# Designing a minibinder against ribosomal protein L5

The target is 50S ribosomal protein L5 from Candidatus Jorgensenbacteria.

Target sequence: MLPEVRSGDINKKYTGNNTYMSNKFLEKIVINAGIGRLSQVPHFKDKVLPEIMNELALIAGQRGAVRRAKISISNFKIREGDAVGIQITLRGKKMNDFFIKLNNIIFPRVKDFRGIDTGCVDKMGNLNVGFRDQYVFPEIDADRSTTSFGFQITIVPIVKNRDKAIDFYRSSNVPLKS

Starting minibinder, 66 residues: DDDGLVYISEKEVDGADYYIFRDPKDKLYNVIKIEDGEVFFPVYPYLESLPDELEEIVLKVIKENQ

Predicted complex (target, then binder):
Amino acid sequence: MLPEVRSGDINKKYTGNNTYMSNKFLEKIVINAGIGRLSQVPHFKDKVLPEIMNELALIAGQRGAVRRAKISISNFKIREGDAVGIQITLRGKKMNDFFIKLNNIIFPRVKDFRGIDTGCVDKMGNLNVGFRDQYVFPEIDADRSTTSFGFQITIVPIVKNRDKAIDFYRSSNVPLKS
Amino acid sequence: DDDGLVYISEKEVDGADYYIFRDPKDKLYNVIKIEDGEVFFPVYPYLESLPDELEEIVLKVIKENQ
Repeated sequence: MLPEVRSGDINKKYTGNNTYMSNKFLEKIVINAGIGRLSQVPHFKDKVLPEIMNELALIAGQRGAVRRAKISISNFKIREGDAVGIQITLRGKKMNDFFIKLNNIIFPRVKDFRGIDTGCVDKMGNLNVGFRDQYVFPEIDADRSTTSFGFQITIVPIVKNRDKAIDFYRSSNVPLKS
Repeated sequence: DDDGLVYISEKEVDGADYYIFRDPKDKLYNVIKIEDGEVFFPVYPYLESLPDELEEIVLKVIKENQ
């Protein structure tokens, strides 16, 4: 029988177990923000967009890519070249670090959080979580941030199996509802 | 300009317009959704992750290009 040791190294290894399980089950985490509604604000191109890009980079640990309209969508005042979204695709260590941050830091900080409905896990096992704004993330200074934006996080498992994915999420401390 | 996205198709479903792209680098589907004058940017990791109506049109395009 091994005695329990409450040293930082032991706690690190326990947290590392979640990291090792993530490497075996997760393919990628996608962070995407729809910013089309913001493209019409003053100084969007030279001020607002760079600020959103910088804040998302702090959140994700990686700079994102701007997605632009490749065609004009005249009925809705979208011109070719207009920024419509930002995408960040996390893999490897950055993915695992972000997954741990979500579970251990971000979800506990969500106001009135009651858990994630299992309906957020689709038939392929992807977990889809939306945020109305970025201020739950401690990397973001709410006093300096000028523009709020919503974004979505998609956790993509390697195995396309909803039941196995749910089992993994629960064992990884993702706060899924019963 | 050259983000590497490949246009697949477009479709109107229940008053919303969808423009569907493939991101071959990250193996994702990028969608521009326009509903009630608002622009959304949903991203789907697999063909099977798309809403049924979008999956159908993407499958049709793939078949036509074979």

All structures and binding effects described here come from computation, and none is an experimental result.

## The binder's sheet and its flanking loops

The first design is p.Phe21Leu + p.Asp26Glu + p.Leu28Phe. Binder Phe21 and Leu28 rest against the target's Lys70 and Val30, respectively, while Asp26, in a loop, hydrogen-bonds with target Lys28, Gln87, Thr89 and Arg91. The combination is predicted to be very harmful. No reliable binding arrangement emerges, so the starting sequence remains the working design. Glutamate keeps the charge but may be too long for the loop's hydrogen bonds.

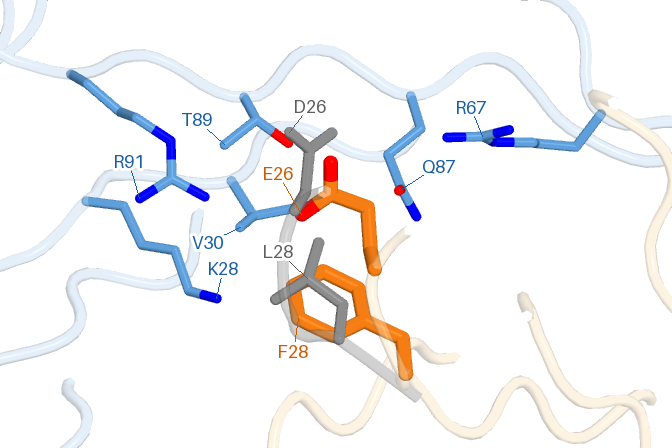
Mutations p.Asp26Glu and p.Leu28Phe near target Lys28, Val30, Gln87, Thr89 and Arg91, with old side chains gray, new ones orange and target residues blue. Each close-up shows one of several predicted models, with close polar atoms joined by dashes; the text counts only contacts that most of the models share.

In p.Leu28Gln + p.Val39His, the binder gives up the leucine beside target Val30 and a fourth-strand valine that nestles against target Gly36, Ile78 and Val84. Predicted affinity is far lower, and the model cannot place the binder with confidence. Both mutations bring polar groups to greasy surfaces, where shedding water is probably costly.

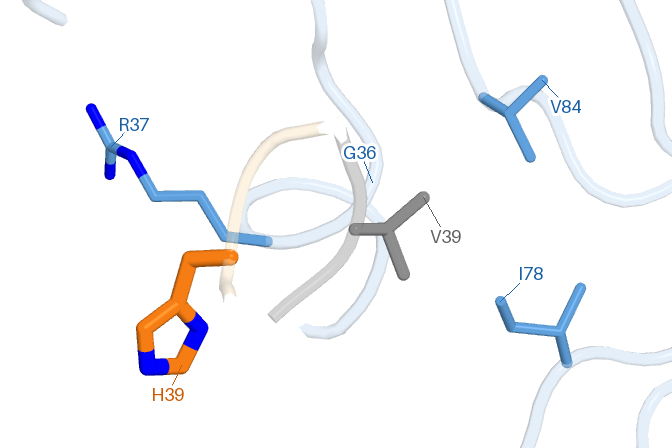
Mutation p.Val39His, overlaid on the earlier pose, near target Gly36, Ile78 and Val84.

Next, p.Asn30Asp + p.Val39Ile enlarges that valine and changes a third-strand asparagine that hydrogen-bonds to target Gln87. This design is much less likely to bind, by the model, and its position is uncertain. Asp30 may crowd negative charge near binder Asp23 and Asp26, which also reach Gln87, though this pair alone cannot assign blame.

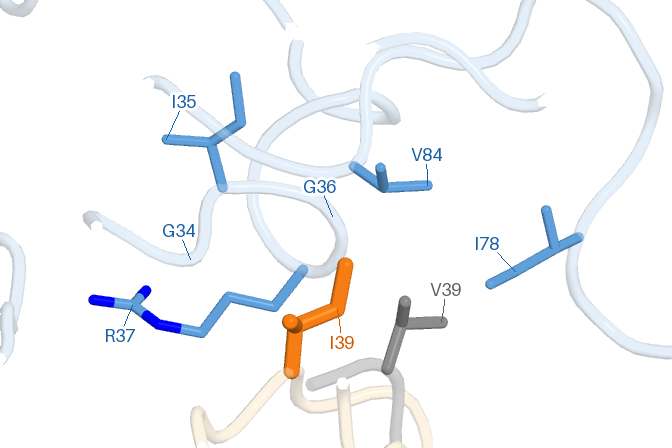
Mutation p.Val39Ile beside target Gly36, Ile78 and Val84.

With p.Asp26Gln + p.Leu28Ile + p.Ser49His, the loop aspartate and the leucine on target Val30 change again, along with a serine hydrogen-bonded to target Asn126. The set is predicted to destabilize the complex severely, leaving no dependable pose. Glutamine, like glutamate, is longer than aspartate, so reach could matter at binder position 26, but both replacements come with other mutations.

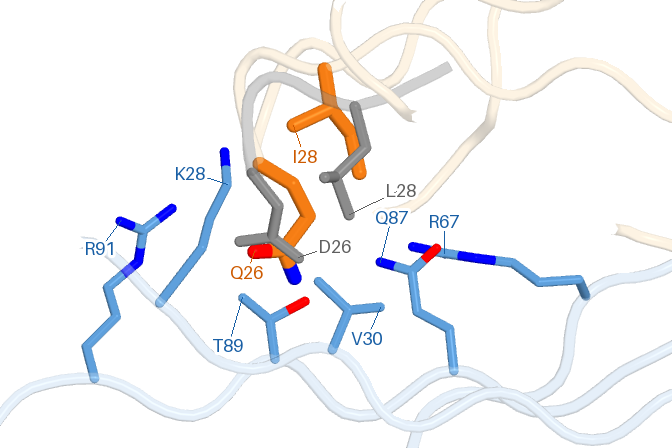
Mutations p.Asp26Gln and p.Leu28Ile, overlaid on the earlier pose, near target Lys28, Val30, Gln87 and Thr89.

The design p.Leu5Asn + p.Asp17Pro + p.Asp52Tyr replaces a loop leucine lying along target Arg67 and two aspartates that only graze target Phe76 and Lys123. It is predicted to be strongly deleterious. With no trustworthy pose, the reason is a guess: asparagine may cover the arginine's hydrocarbon stem poorly, or proline may distort the binder's second strand.

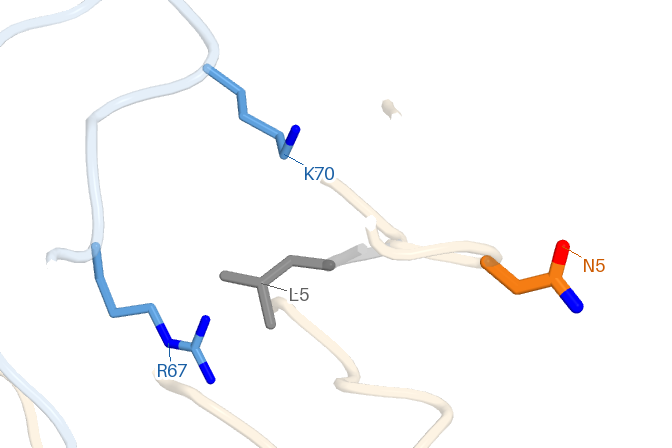
Mutation p.Leu5Asn, overlaid on the earlier pose, near target Arg67 and Lys70.

Both mutations in p.Tyr19Ile + p.Asp23Tyr fall on that second strand. Tyr19 leans on target Ile71 and Ile73, while Asp23 forms a salt bridge with target Arg67 and a hydrogen bond with Gln87. Predicted affinity is lower, and the binder's placement is again unclear. Tyrosine cannot supply the charge for that bridge, and isoleucine probably covers less of the target loop than a ring does.

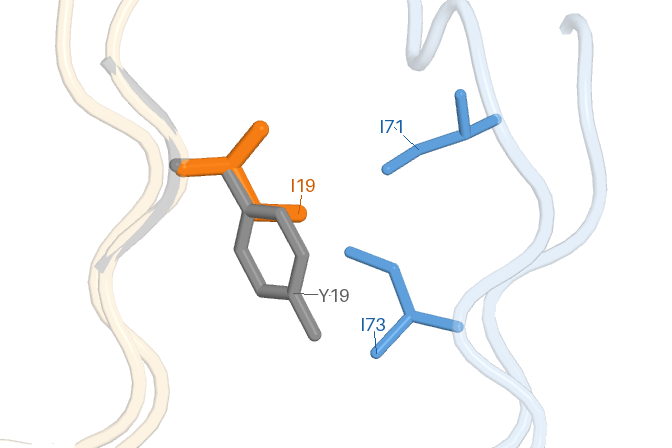
Mutation p.Tyr19Ile, overlaid on the earlier pose, beside target Ile71 and Ile73.

## The fourth strand and the target around Asn32 and Val84

The pair p.Tyr19Phe + p.Phe41Leu removes the hydroxyl from the tyrosine on target Ile71 and Ile73 and shrinks binder Phe41. That phenylalanine sits against target Asn32, Arg67 and Gly85, with a backbone hydrogen bond to Asn32. By the model, binding becomes far less likely, and no convincing complex forms. Losing the ring at 41 is a plausible cause, since glycine has no side chain and leaves room that leucine may not fill.

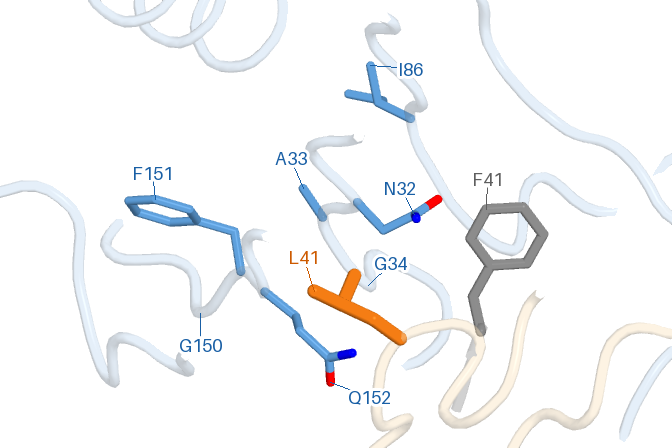
Mutation p.Phe41Leu near target Asn32, Ala33, Gly34 and Ile86.

In p.Val39Ile + p.Pro42Leu, the valine on target Gly36, Ile78 and Val84 grows again, now alongside replacement of a proline that just brushes target Asn32. The pair is predicted to be highly beneficial and becomes the working design. Ile39 keeps the same partners and Leu42 remains marginal, while binder Leu5 picks up target Lys70 and binder Asn30 gains a hydrogen bond to target Arg67.

Isoleucine may fill the hydrophobic patch better, and removing proline may make the strand more regular. Because Ile39 also appears in the disfavored Asp30 design, its partner mutation seems to matter: Asp30 may hurt, Leu42 may help, or both.

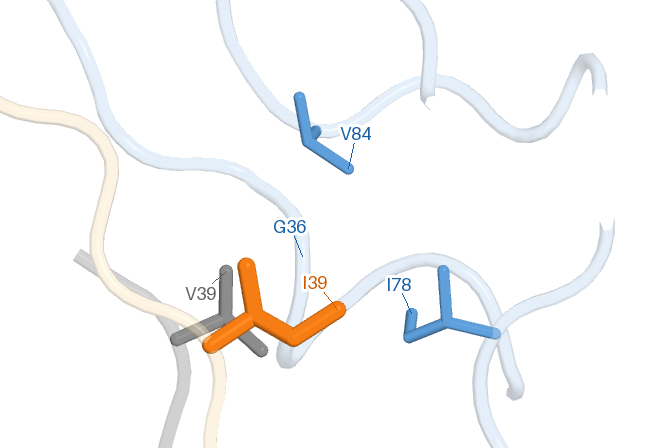
Mutation p.Val39Ile against target Gly36, Ile78 and Val84.

Built on this new background, p.Asp3Glu + p.Tyr19Leu + p.Phe41Leu alters the aspartate salt-bridged to target Lys70, the tyrosine on target Ile71, and the phenylalanine among target Asn32, Arg67, Gly85 and Gln87. Predicted affinity is much lower. Glu3 and Leu19 make no lasting contact. Leu41 keeps its backbone bond but no longer packs against Asn32 or Gln87, and binder Leu5, Phe21 and Ile34 lose contacts with the target's Lys70–Ile73 loop. That side of the interface seems to loosen, with no single mutation clearly responsible.

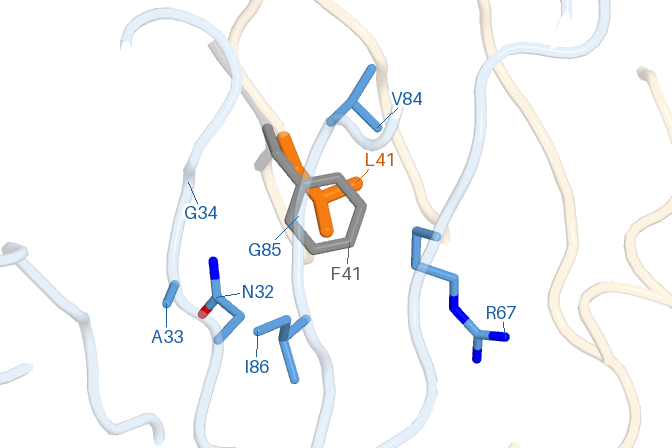
Mutation p.Phe41Leu among target Asn32, Arg67, Val84 and Gly85.

## The target's Lys70 loop and the binder's helix

The design p.Phe21Tyr + p.Lys27Glu + p.Asn30Pro changes the ring on target Lys70, a lysine whose backbone bonds to target Lys28, and the asparagine bonded to target Arg67 and Gln87. It is predicted to stabilize the complex, and all three mutations join Ile39 and Leu42 in the working design.

Tyr21 keeps the packing and adds a hydrogen bond to the Lys70 backbone. Binder Asp3 gains hydrogen bonds with target Arg67 and Arg68, and binder Tyr7 settles onto Lys70. A firmer grip on this loop may outweigh the costs: Pro30 gives up the asparagine's bonds, binder Asp26 loses target Gln87, and binder Glu27, though keeping its backbone bond, sits near the target's like-charged Glu27.

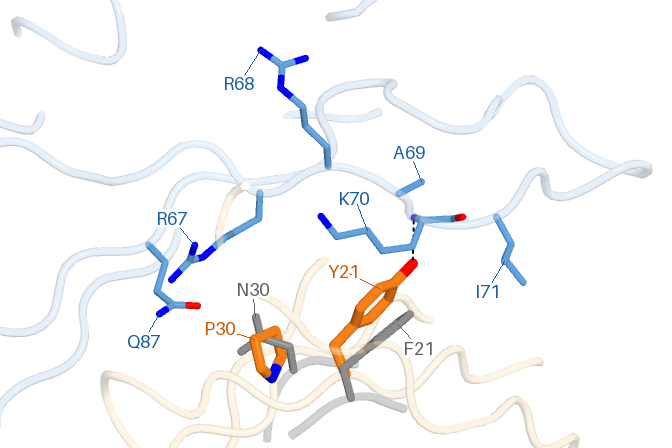
Mutations p.Phe21Tyr and p.Asn30Pro near target Arg67, Lys70 and Gln87.

In the binder's helix, p.Glu55Lys + p.Ile57Glu changes two residues with no consistent target contact. The pair is predicted to be harmful. Neither new side chain engages the target, and small shifts elsewhere, including binder Ile39 slipping off target Val84, do not clearly explain the result. A charge replacing Ile57 might disturb the binder's own packing.

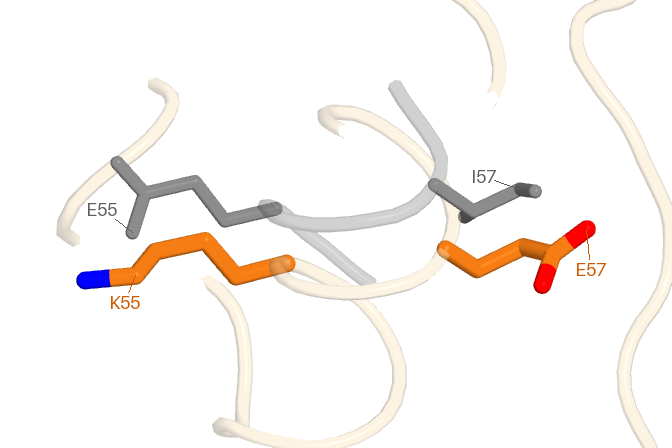
Mutations p.Glu55Lys and p.Ile57Glu, with no target residue close enough to draw.

## The first and third strands and their neighbors

The mutations p.Leu5Tyr + p.Glu27Met + p.Ile32Val replace the leucine on target Arg67, the glutamate backbone-bonded to target Lys28, and an isoleucine against target Ala69 and Val84. This design is far less likely to bind, by the model, and has no well-defined pose. Methionine removes a like-charge pairing, but any benefit is apparently outweighed, perhaps because tyrosine fits poorly at 5 or valine at 32.

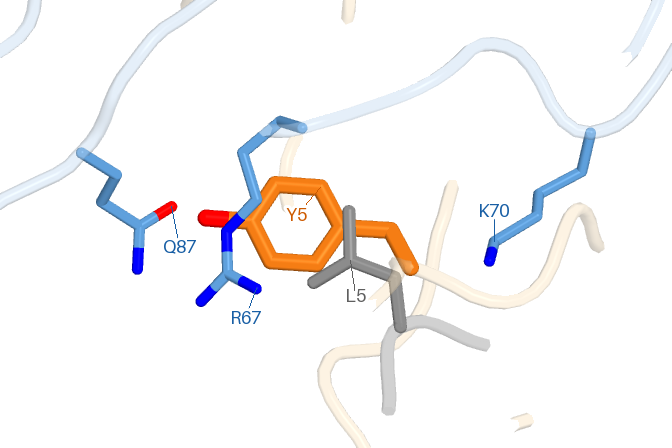
Mutation p.Leu5Tyr, overlaid on the earlier pose, near target Arg67, Lys70 and Gln87.

Next comes p.Asp3Ala + p.Leu28Met. Binder Asp3 now has polar links to target Arg67, Arg68 and Lys70, and Leu28 touches target Lys28, Val30 and Gln87. The change is predicted to be deleterious. Ala3 has no stable contact, and Met28 trades Gln87 for Thr89. Binder Asp26 gains a salt bridge with target Arg91 but loses its hydrogen bonds to Lys28, Thr89 and Arg91. Either the lost anchor at 3 or the rearranged loop could be the cause.

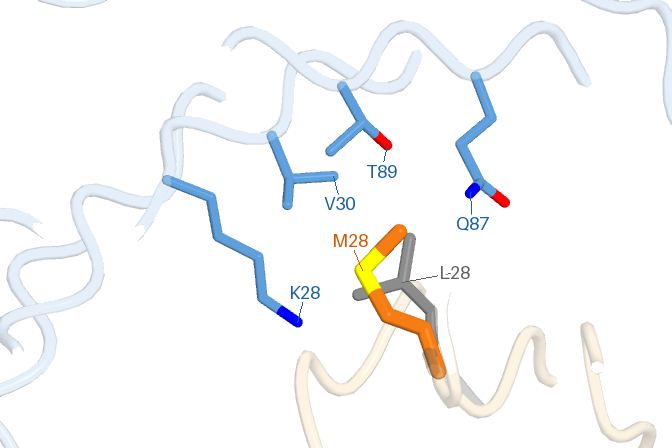
Mutation p.Leu28Met beside target Lys28, Val30, Gln87 and Thr89.

On the first strand, p.Tyr7Asp + p.Glu10Tyr swaps out a ring lying on target Lys70 and Ile71 and a glutamate that skims Ile71. Predicted affinity is lower. Asp7 forms a salt bridge with Lys70, and binder Glu27 forms one with target Arg91, but Tyr10 finds no regular partner. Binder Asp3 and Tyr21 lose their bonds to the backbone of target Arg68 and Lys70. Added charge pairs apparently do not make up for the lost packing and hydrogen bonds.

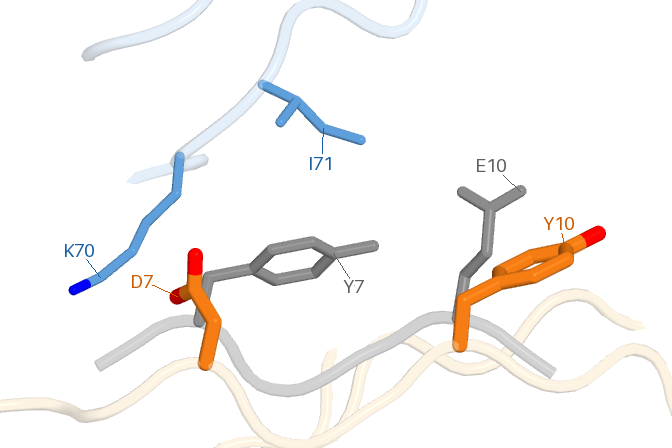
Mutations p.Tyr7Asp and p.Glu10Tyr near target Lys70 and Ile71.

The pair p.Ile32Leu + p.Val43Ala reshapes the isoleucine on target Ala69 and Val84 and trims a valine on target Val30 and Asn32. It is predicted to destabilize the complex greatly, and the model finds no reliable fit. Alanine may leave a gap, and leucine branches differently from isoleucine. Both residues replaced also favor strands, so the binder's sheet may suffer too.

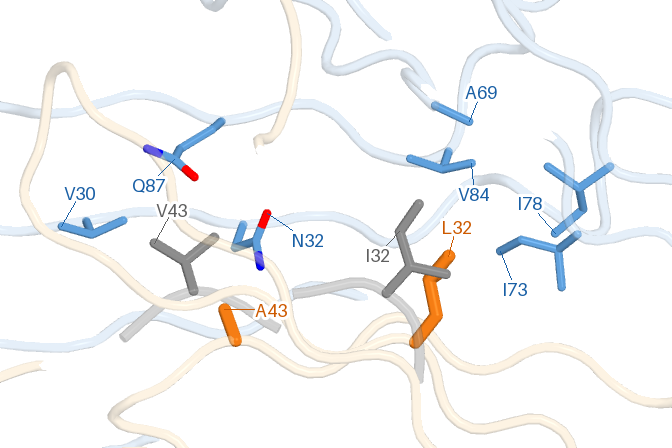
Mutations p.Ile32Leu and p.Val43Ala near target Val30, Asn32, Ala69 and Val84.

In p.Glu10Pro + p.Ile34Val, the changes fall on the glutamate at the fringe of target Ile71 and an isoleucine touching target Ile73 and Phe76. The result is predicted to be neutral, and the working design stays as it is. Pro10 has no persistent contact, Val34 keeps only Ile73, and binder Ile39 loses target Gly36 and Val84. This edge seems to tolerate somewhat looser packing.

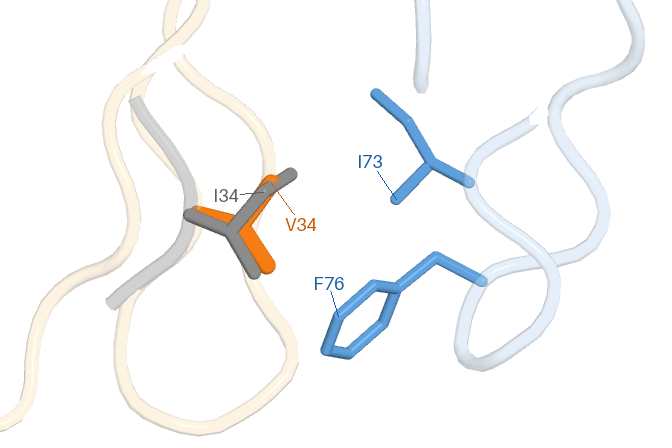
Mutation p.Ile34Val beside target Ile73 and Phe76.

## What the target wants from a binder

The best design overall carries p.Phe21Tyr + p.Lys27Glu + p.Asn30Pro + p.Val39Ile + p.Pro42Leu. Its predicted affinity is far higher than that of the start, and its interface is modelled with confidence.

Final sequence: DDDGLVYISEKEVDGADYYIYRDPKDELYPVIKIEDGEIFFLVYPYLESLPDELEEIVLKVIKENQ

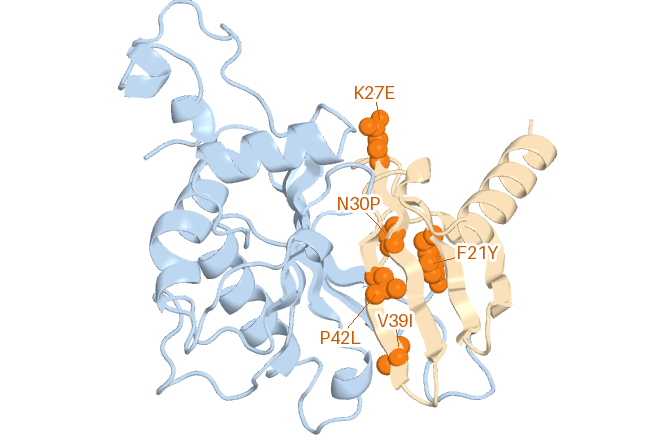
The final complex, with the target pale blue, the binder pale orange and side chains that differ from the start as orange spheres.

The predictions favor a hydrophobic sheet face: binder Leu28, Ile32, Ile39, Phe41 and Val43 cover the target surface around Val30, Asn32, Ile78, Val84 and Gly85, with Leu42 alongside. They favor rings at binder 7, 19 and 21 against the target's Lys70–Ile73 loop, where Tyr21 also bonds to the backbone. Short acidic side chains suit the polar sites, with binder Asp3 at target Lys70, Asp23 at Arg67 and Asp26 at Thr89. Binder Leu5 covers target Arg67, while Pro45 and Tyr46, never varied here, extend the interface toward target Val156.

The predictions disfavor designs that put polar residues on the hydrophobic face, shrink Phe41 or Val43, lengthen or neutralize those aspartates, trade Tyr7 for a charge, or charge Ile57. Binder positions 10 and 34 look more forgiving. Since every design changes several residues at once, each preference is an inference from combinations.